# Mutating a minibinder against an archaeal N-alpha-acetyltransferase 40

Target, archaeal N-alpha-acetyltransferase 40 (possibly a single domain of it): MKLHEALPKDFDFILKLTRQNMEKIVTKEWNADWEKDVEHNFVNMWKSQGEKKIIEVDNRSIGYVWFEQHPEKKEIFINSIQIVEQFQRNGLGTGVINWLLKEAMNRNLDFVRCVVQKNNLHAKKFFEKNKFEFIEETESGILVERKDMDINY

Starting minibinder, 66 residues: MSIIDKILAILEDPRRNPYFSGNVKRYLKELSKEERKEVLRIFKERTGNDAPIEQKFLEEAIKEME

Backbone model:
């Protein structure tokens, strides 16, 4: 597994993958239309903020991770992590979390955090398996965090 | 919390997920035309020049529902 900076040429892959994984979740939770209500603003936010890495296996793009650092909160914040369905449950998501934990340590940050949609059972199980704790529910979703970066060096 | 307060909480949250526009729009659909104008007025008052992307999003979303 290799991670490299997302380039403009990766954009169509990122959009297609995100829709494949998230459309049903978002439309069910918020009674929303993907193209009309979600995609345009996803694109604007993607272009304006955060760090974006392509997940590569055997010279193929199979996912991405999009995150921000917030030093004032001592955190890396995950905006989105998406993996092609064929490669899900293959340990690749755990590999990305481990990479982010190392990045947080290298940046002198204490936490990796994310907000999960309330009806996204797959993501809830994924973060729970990766030792994230459910912290609180907000209007944005469920805040999860992992803070024990030193336990298994 | 009122529906207006919920919309403002999402728009003002630095940890909102990248699908937040769908979340906000579902709440906007529950508001009257006058309440939509009110949430926009409040948001502009609170943010001034500091949230131009979110202000533009909210303006466009309200117009779509007209």
């Amino acid at each position: 597994m290799k991670l490299h900076e997302a380039l403009p040429k990766d954009f169509d892959f990122i959009l297609k993958l995100t829709r494949q994984n998230m459309e049903k979740i978002v439309t069910k939770e918020w009674n929303a239309d993907w193209e009309k209500d979600v995609e345009h603003n996803f694109v604007n936010m993607w272009k304006s903020q955060g760090e974006k890495k392509i997940i590569e296996v055997d010279n193929r793009s199979i996912g991405y991770v999009w995150f921000e650092q917030h030093p004032e909160k001592k955190e890396i914040f995950i905006n989105s992590i998406q993996i092609v369905e064929q490669f899900q449950r293959n340990g690749l998501g755990t590999g990305v979390i481990n990479w982010l934990l190392k990045e947080a340590m290298n940046r002198n940050l204490d936490f990796v955090r994310c907000v999960v949609q309330k009806n996204n059972l797959h993501a809830k199980k994924f973060f729970e398996k990766n030792k994230f704790e459910f912290i609180e529910e907000t209007e944005s979703g469920i805040l999860v965090e992992r803070k024990d970066m030193d336990i298994n060096y | 919390m009122s529906i207006i307060d919920k919309i403002l909480a999402i728009l003002e949250d630095p940890r909102r997920n990248p699908y937040f526009s769908g979340n906000v729009k579902r709440y906007l659909k529950e508001l009257s035309k006058e309440e939509r104008k009110e949430v926009l007025r409040i948001f502009k008052e609170r943010t001034g020049n500091d949230a131009p992307i979110e202000q533009k999003f909210l303006e466009e979303a309200i117009k779509e529902m007209e």

The site centred on a largely hydrophobic pocket lined by target M22, V26, W34, V38 and F42, which received Y19 from a binder loop. The same loop reached a strand surface around target E75 and F77. Binder helix 1 lay against target E139, helix 2 met target W30, D37 and N41, and helix 4 also touched target N41.

All structures here were computed, and each verdict on binding is a prediction from the modelled interface rather than a measurement. Each step mutated the working design, meaning the best one so far, and was compared with it.

## The binder loop and its flanking helices

Step 1 made R15E/R16Y in the starting design. Binder R15 had formed a salt bridge with target E75 and rested on K73, F77 and L143, while binder R16 had only grazed target M45, F77 and S140. The modelled interaction became far weaker. The variant could not be placed reliably, so repulsion between the new glutamate and target E75 is only a possible cause.

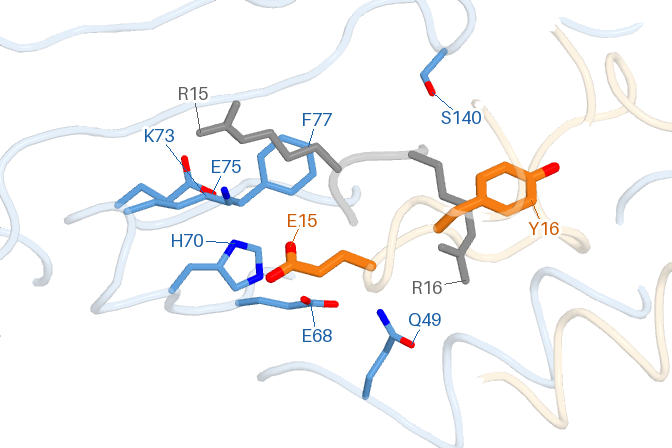
R15E/R16Y laid onto the earlier design's pose near target K73, E75 and F77, with old side chains in gray, new ones in orange and target residues in blue. These views use one predicted model apiece and draw its polar contacts as dashes; some don't hold up in repeat predictions, and the text doesn't count them.

Step 2 tried P14L/R16Y, where binder P14 had lightly brushed target H70 and K73. Again the modelled interaction weakened sharply. L14 lay against target N41, and Y16 met target H70 and F77 and hydrogen-bonded to K73, which binder R15 no longer touched. The loop may have rearranged, a reminder that new contacts can displace existing ones.

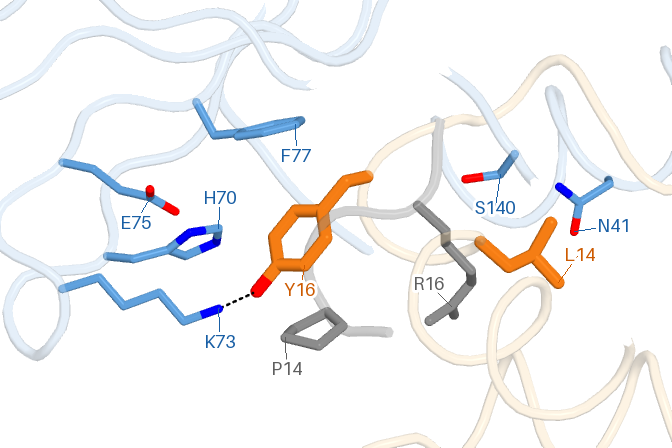
P14L/R16Y with target N41, H70, K73 and F77.

In step 3, R16Y/F57K changed the same loop position along with binder F57, which had leaned on target N41. The result was a much weaker modelled interaction, with no dependable pose. R16Y was the common thread so far, although it was never tested alone.

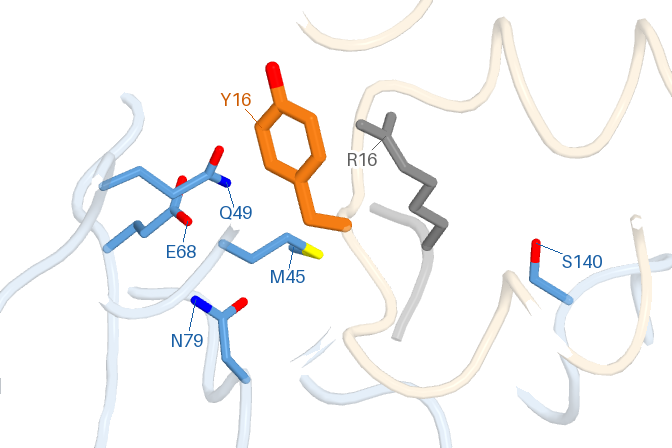
R16Y near target M45, Q49, N79 and S140.

Step 4 introduced R15W/Y27K, replacing the arginine paired with target E75 and a tyrosine hydrogen-bonded to target E139. The modelled interaction was essentially unchanged, and the pair was not kept. W15 spread over target K73, F77, R113 and L143 and hydrogen-bonded to E75, while K27 scarcely reached target E139. A broad side chain with a hydrogen-bond donor may suit position 15, though a gain and a loss could have cancelled.

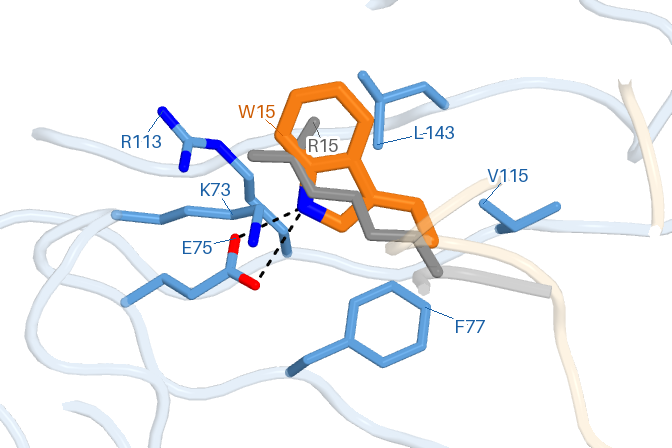
R15W with target K73, E75, F77, R113 and L143.

Step 5 was K6P/D13E. Binder K6 had rested against target E139, and binder D13 had hydrogen-bonded to target S140. A large drop in the modelled interaction followed, and no trustworthy pose emerged. Proline lacks the backbone NH that a helix uses, so it may have disturbed helix 1.

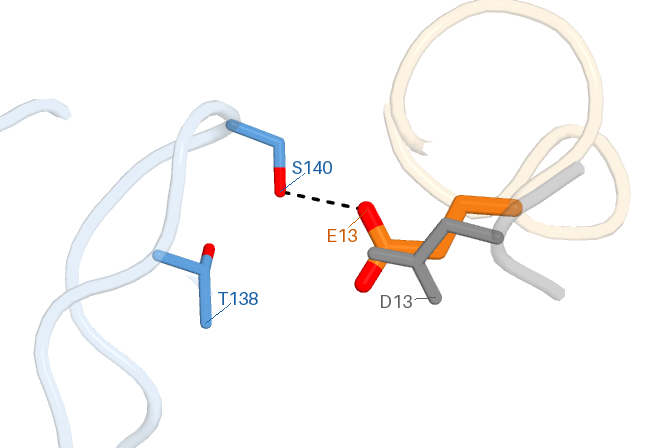
D13E beside target T138 and S140.

## The pocket and its rim

Step 6 combined P18L/E60A. Binder P18 had nestled among target F42, M45, W66 and N79, whereas binder E60 had just skimmed target H40. The modelled interaction got weaker. L18 kept the same neighbours and A60 had no lasting contact, but binder Y19 lost its packing with target F42 and its hydrogen bond to S80. The rigid proline probably helped to aim the adjacent tyrosine.

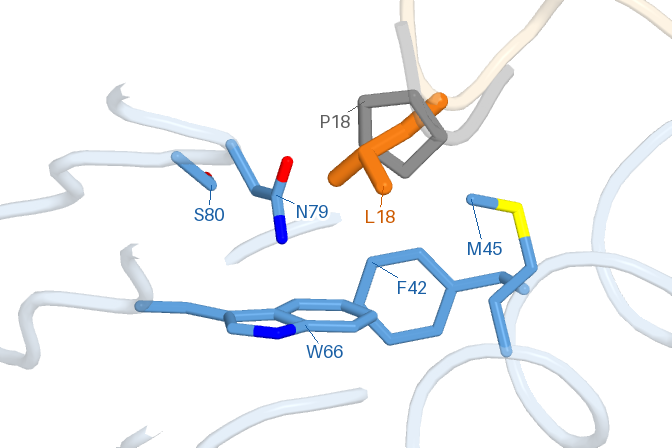
P18L among target F42, M45, W66 and N79.

Step 7 made K25L/R26S in helix 2. Binder K25 had formed a salt bridge with target D37 and a hydrogen bond to the K36 backbone, and binder R26 had lain against target W30. This pair also weakened the modelled interaction. L25 still touched target D37, without the polar bonds, and S26 hardly reached W30. Either loss could have mattered, since leucine carries no charge and serine is too short to cover an indole ring.

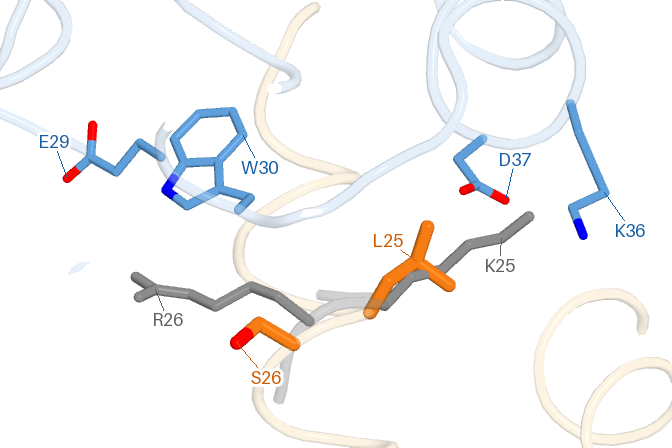
K25L/R26S with target W30, K36 and D37.

Step 8 tested K6L/Y19F. Binder K6 had touched target E139, while binder Y19 had filled the pocket and hydrogen-bonded to target S80 and Q82. The modelled interaction came out far weaker. L6 still met target E139, and F19 retained most of the pocket packing but lost target W30 and the hydrogen bonds. The missing hydroxyl is the likelier cause, because polar groups in a pocket are costly to bury without a partner, though K6L may have contributed.

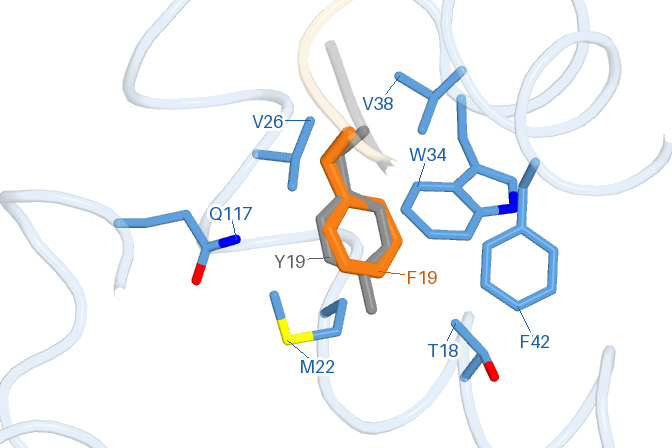
Y19F surrounded by target M22, V26, W34, V38 and F42.

## Polar contacts around the pocket

Step 9 brought K25A/E64D, changing the lysine paired with target D37 and a glutamate that had sat near that same negative charge. The modelled interaction held about level, so the working design stayed as it was. A25 touched target D37 and D64 touched K36, while the binder loop gained hydrogen bonds to target N41, Q117 and the V115 backbone. The salt bridge thus seemed replaceable, which cast some suspicion on R26S in step 7.

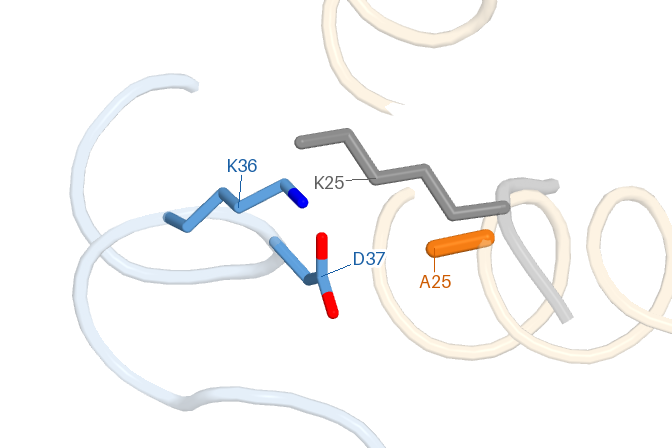
K25A next to target K36 and D37.

With R15Q/E60L, step 10 replaced the binder's partner for target E75 and its faint contact with target H40. The modelled interaction lost strength. Q15 hydrogen-bonded to target E75 and touched K73 and F77 but no longer L143, and L60 found no stable partner. Binder Y19 also lost its bond to target Q82. A shorter, neutral glutamine may have held the strand surface less well than arginine did.

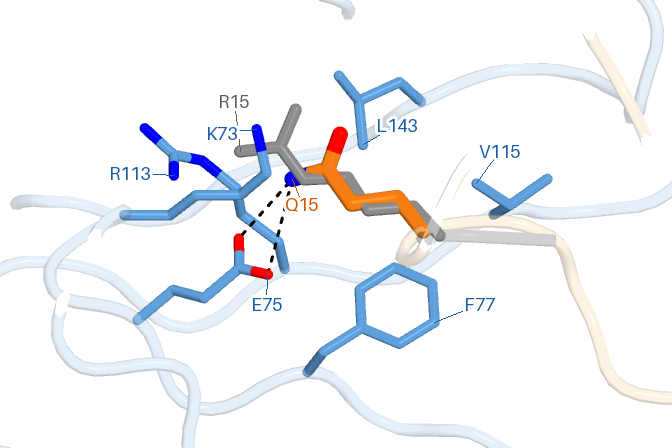
R15Q with target K73, E75, F77 and L143.

Step 11 made N23D/F57A. Binder N23 had hydrogen-bonded to target W30 and the E139 backbone, and binder F57 had covered target N41. The modelled interaction was greatly weakened. D23 and A57 kept only glancing contact with target W30 and N41, respectively. Aspartate lacks the amide's hydrogen-bond donor and put a negative charge near target E139, which plausibly added to the cost of removing the phenyl ring.

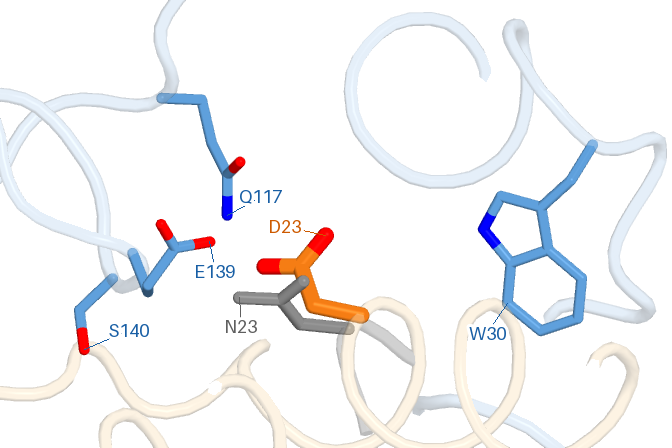
N23D near target W30, Q117, E139 and S140.

Step 12 applied K25D/R26I to the binder residues that had engaged target K36, D37 and W30. It left the modelled interaction far weaker and the pose uncertain. An aspartate facing target D37 would be expected to repel it, as the alanine of step 9 would not, and isoleucine may have been a poor substitute against W30.

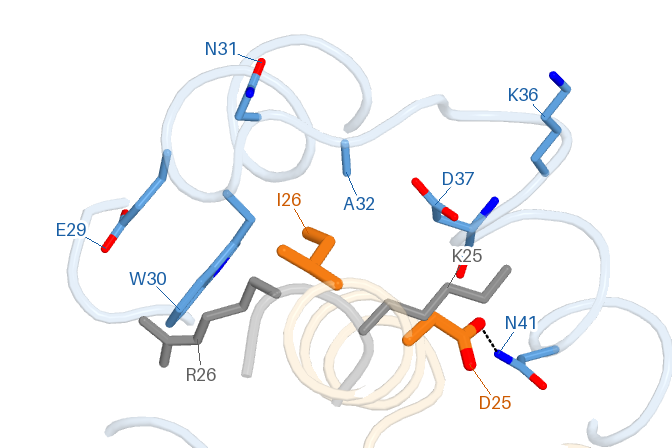
K25D/R26I with target W30, K36, D37 and N41.

## Along helix 2 and its neighbours

Step 13 paired R15I/S21K. Binder R15 had bridged to target E75, and binder S21 had hydrogen-bonded to the target D37 backbone while touching N41. The modelled interaction fell steeply. No reliable pose was available to explain this, but isoleucine cannot bond to a carboxylate, and lysine may have been too long for the serine's place.

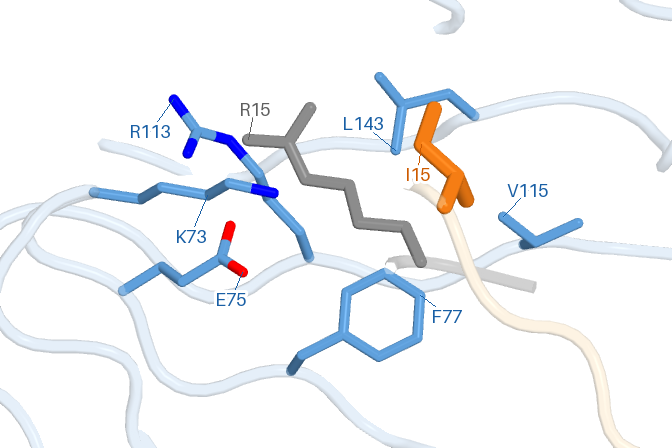
R15I near target E75, F77, R113 and L143.

Step 14 tried N23Q/K56D. Binder N23 had linked target W30 and the E139 backbone, whereas binder K56 had made no persistent contact. The modelled interaction got stronger, and this variant became the working design. Q23 kept the backbone bond and the packing on target W30, though not the hydrogen bond to that ring, and D56 had no regular partner. Binder I53 now met target S48, while binder A9 and D13 lost their contacts with target E139 and S140. Glutamine preserved the neutral amide that aspartate had lacked, but the contacts do not clearly explain the gain or assign it to either mutation.

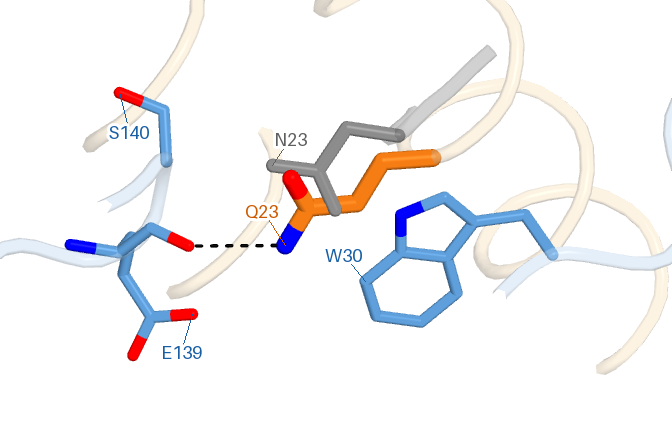
N23Q with target W30, E139 and S140.

Step 15 added R16F/S21K to this new working design, replacing an arginine that had brushed target M45, F77 and S140 and the serine bonded to the target D37 backbone. A far weaker modelled interaction resulted. F16 only grazed target M45, and K21 touched N41 without the backbone bond. Binder R15, N17 and P18 lost contacts with target K73, S140 and N79, respectively, suggesting that one or both new side chains had unsettled the loop.

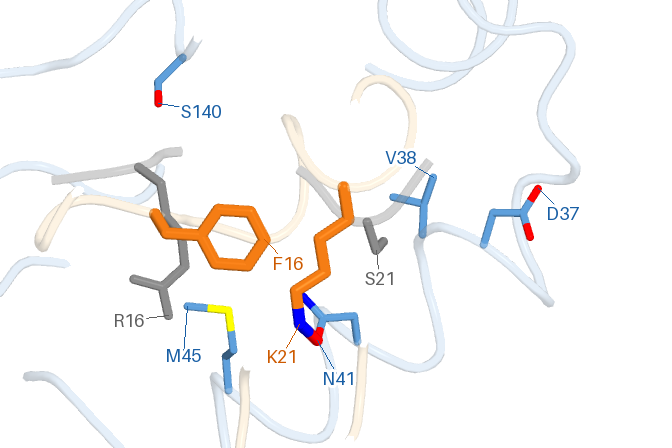
R16F/S21K with target D37, N41, M45 and S140.

Step 16 made F20Y/K29R, also on the design from step 14. There, binder F20 had rested on target N41 and M45, and binder K29 had lacked a steady partner. The modelled interaction strengthened, and both mutations were kept. Y20 hydrogen-bonded to target N41 while giving up its packing on M45, and R29 formed a salt bridge with target D37. The added hydroxyl and arginine's longer reach both plausibly suited this polar rim, but their effects were not separated.

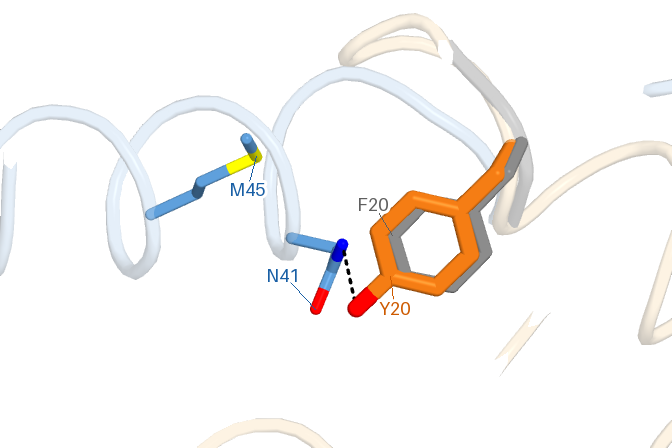
F20Y beside target N41 and M45.

## The whole interface

The best design carried F20Y/N23Q/K29R/K56D. Its interface was predicted with confidence, and its modelled interaction was stronger than that of the starting design.

Final sequence: MSIIDKILAILEDPRRNPYYSGQVKRYLRELSKEERKEVLRIFKERTGNDAPIEQDFLEEAIKEME

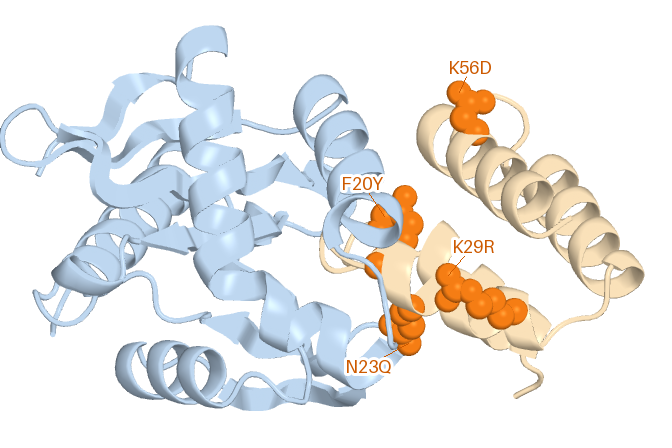
The final complex, with the target in pale blue, the binder in pale orange and side chains that differ from the start as orange spheres.

For this target, the predictions favored a binder anchored by Y19, with its ring in the hydrophobic pocket and its hydroxyl bonded to target S80 and Q82, and with a rigid P18 beside it. Binder position 15 suited a large side chain, arginine or perhaps tryptophan, that could cover target F77 and L143 and bond to E75. Along helix 2, the favored pattern was a small S21, a neutral amide at 23, R26 against target W30, and Y20 together with R29 to engage target N41 and D37. Binder K25 appeared more negotiable.

The predictions disfavored designs with an aromatic residue at binder position 16, lysine at 21, proline within helix 1, no hydroxyl at 19 or no ring at 57. They also disfavored acidic residues at binder positions 15, 23 and 25, near target E75, E139 and D37. Because all mutations came in pairs, each of these single-position preferences remains an inference.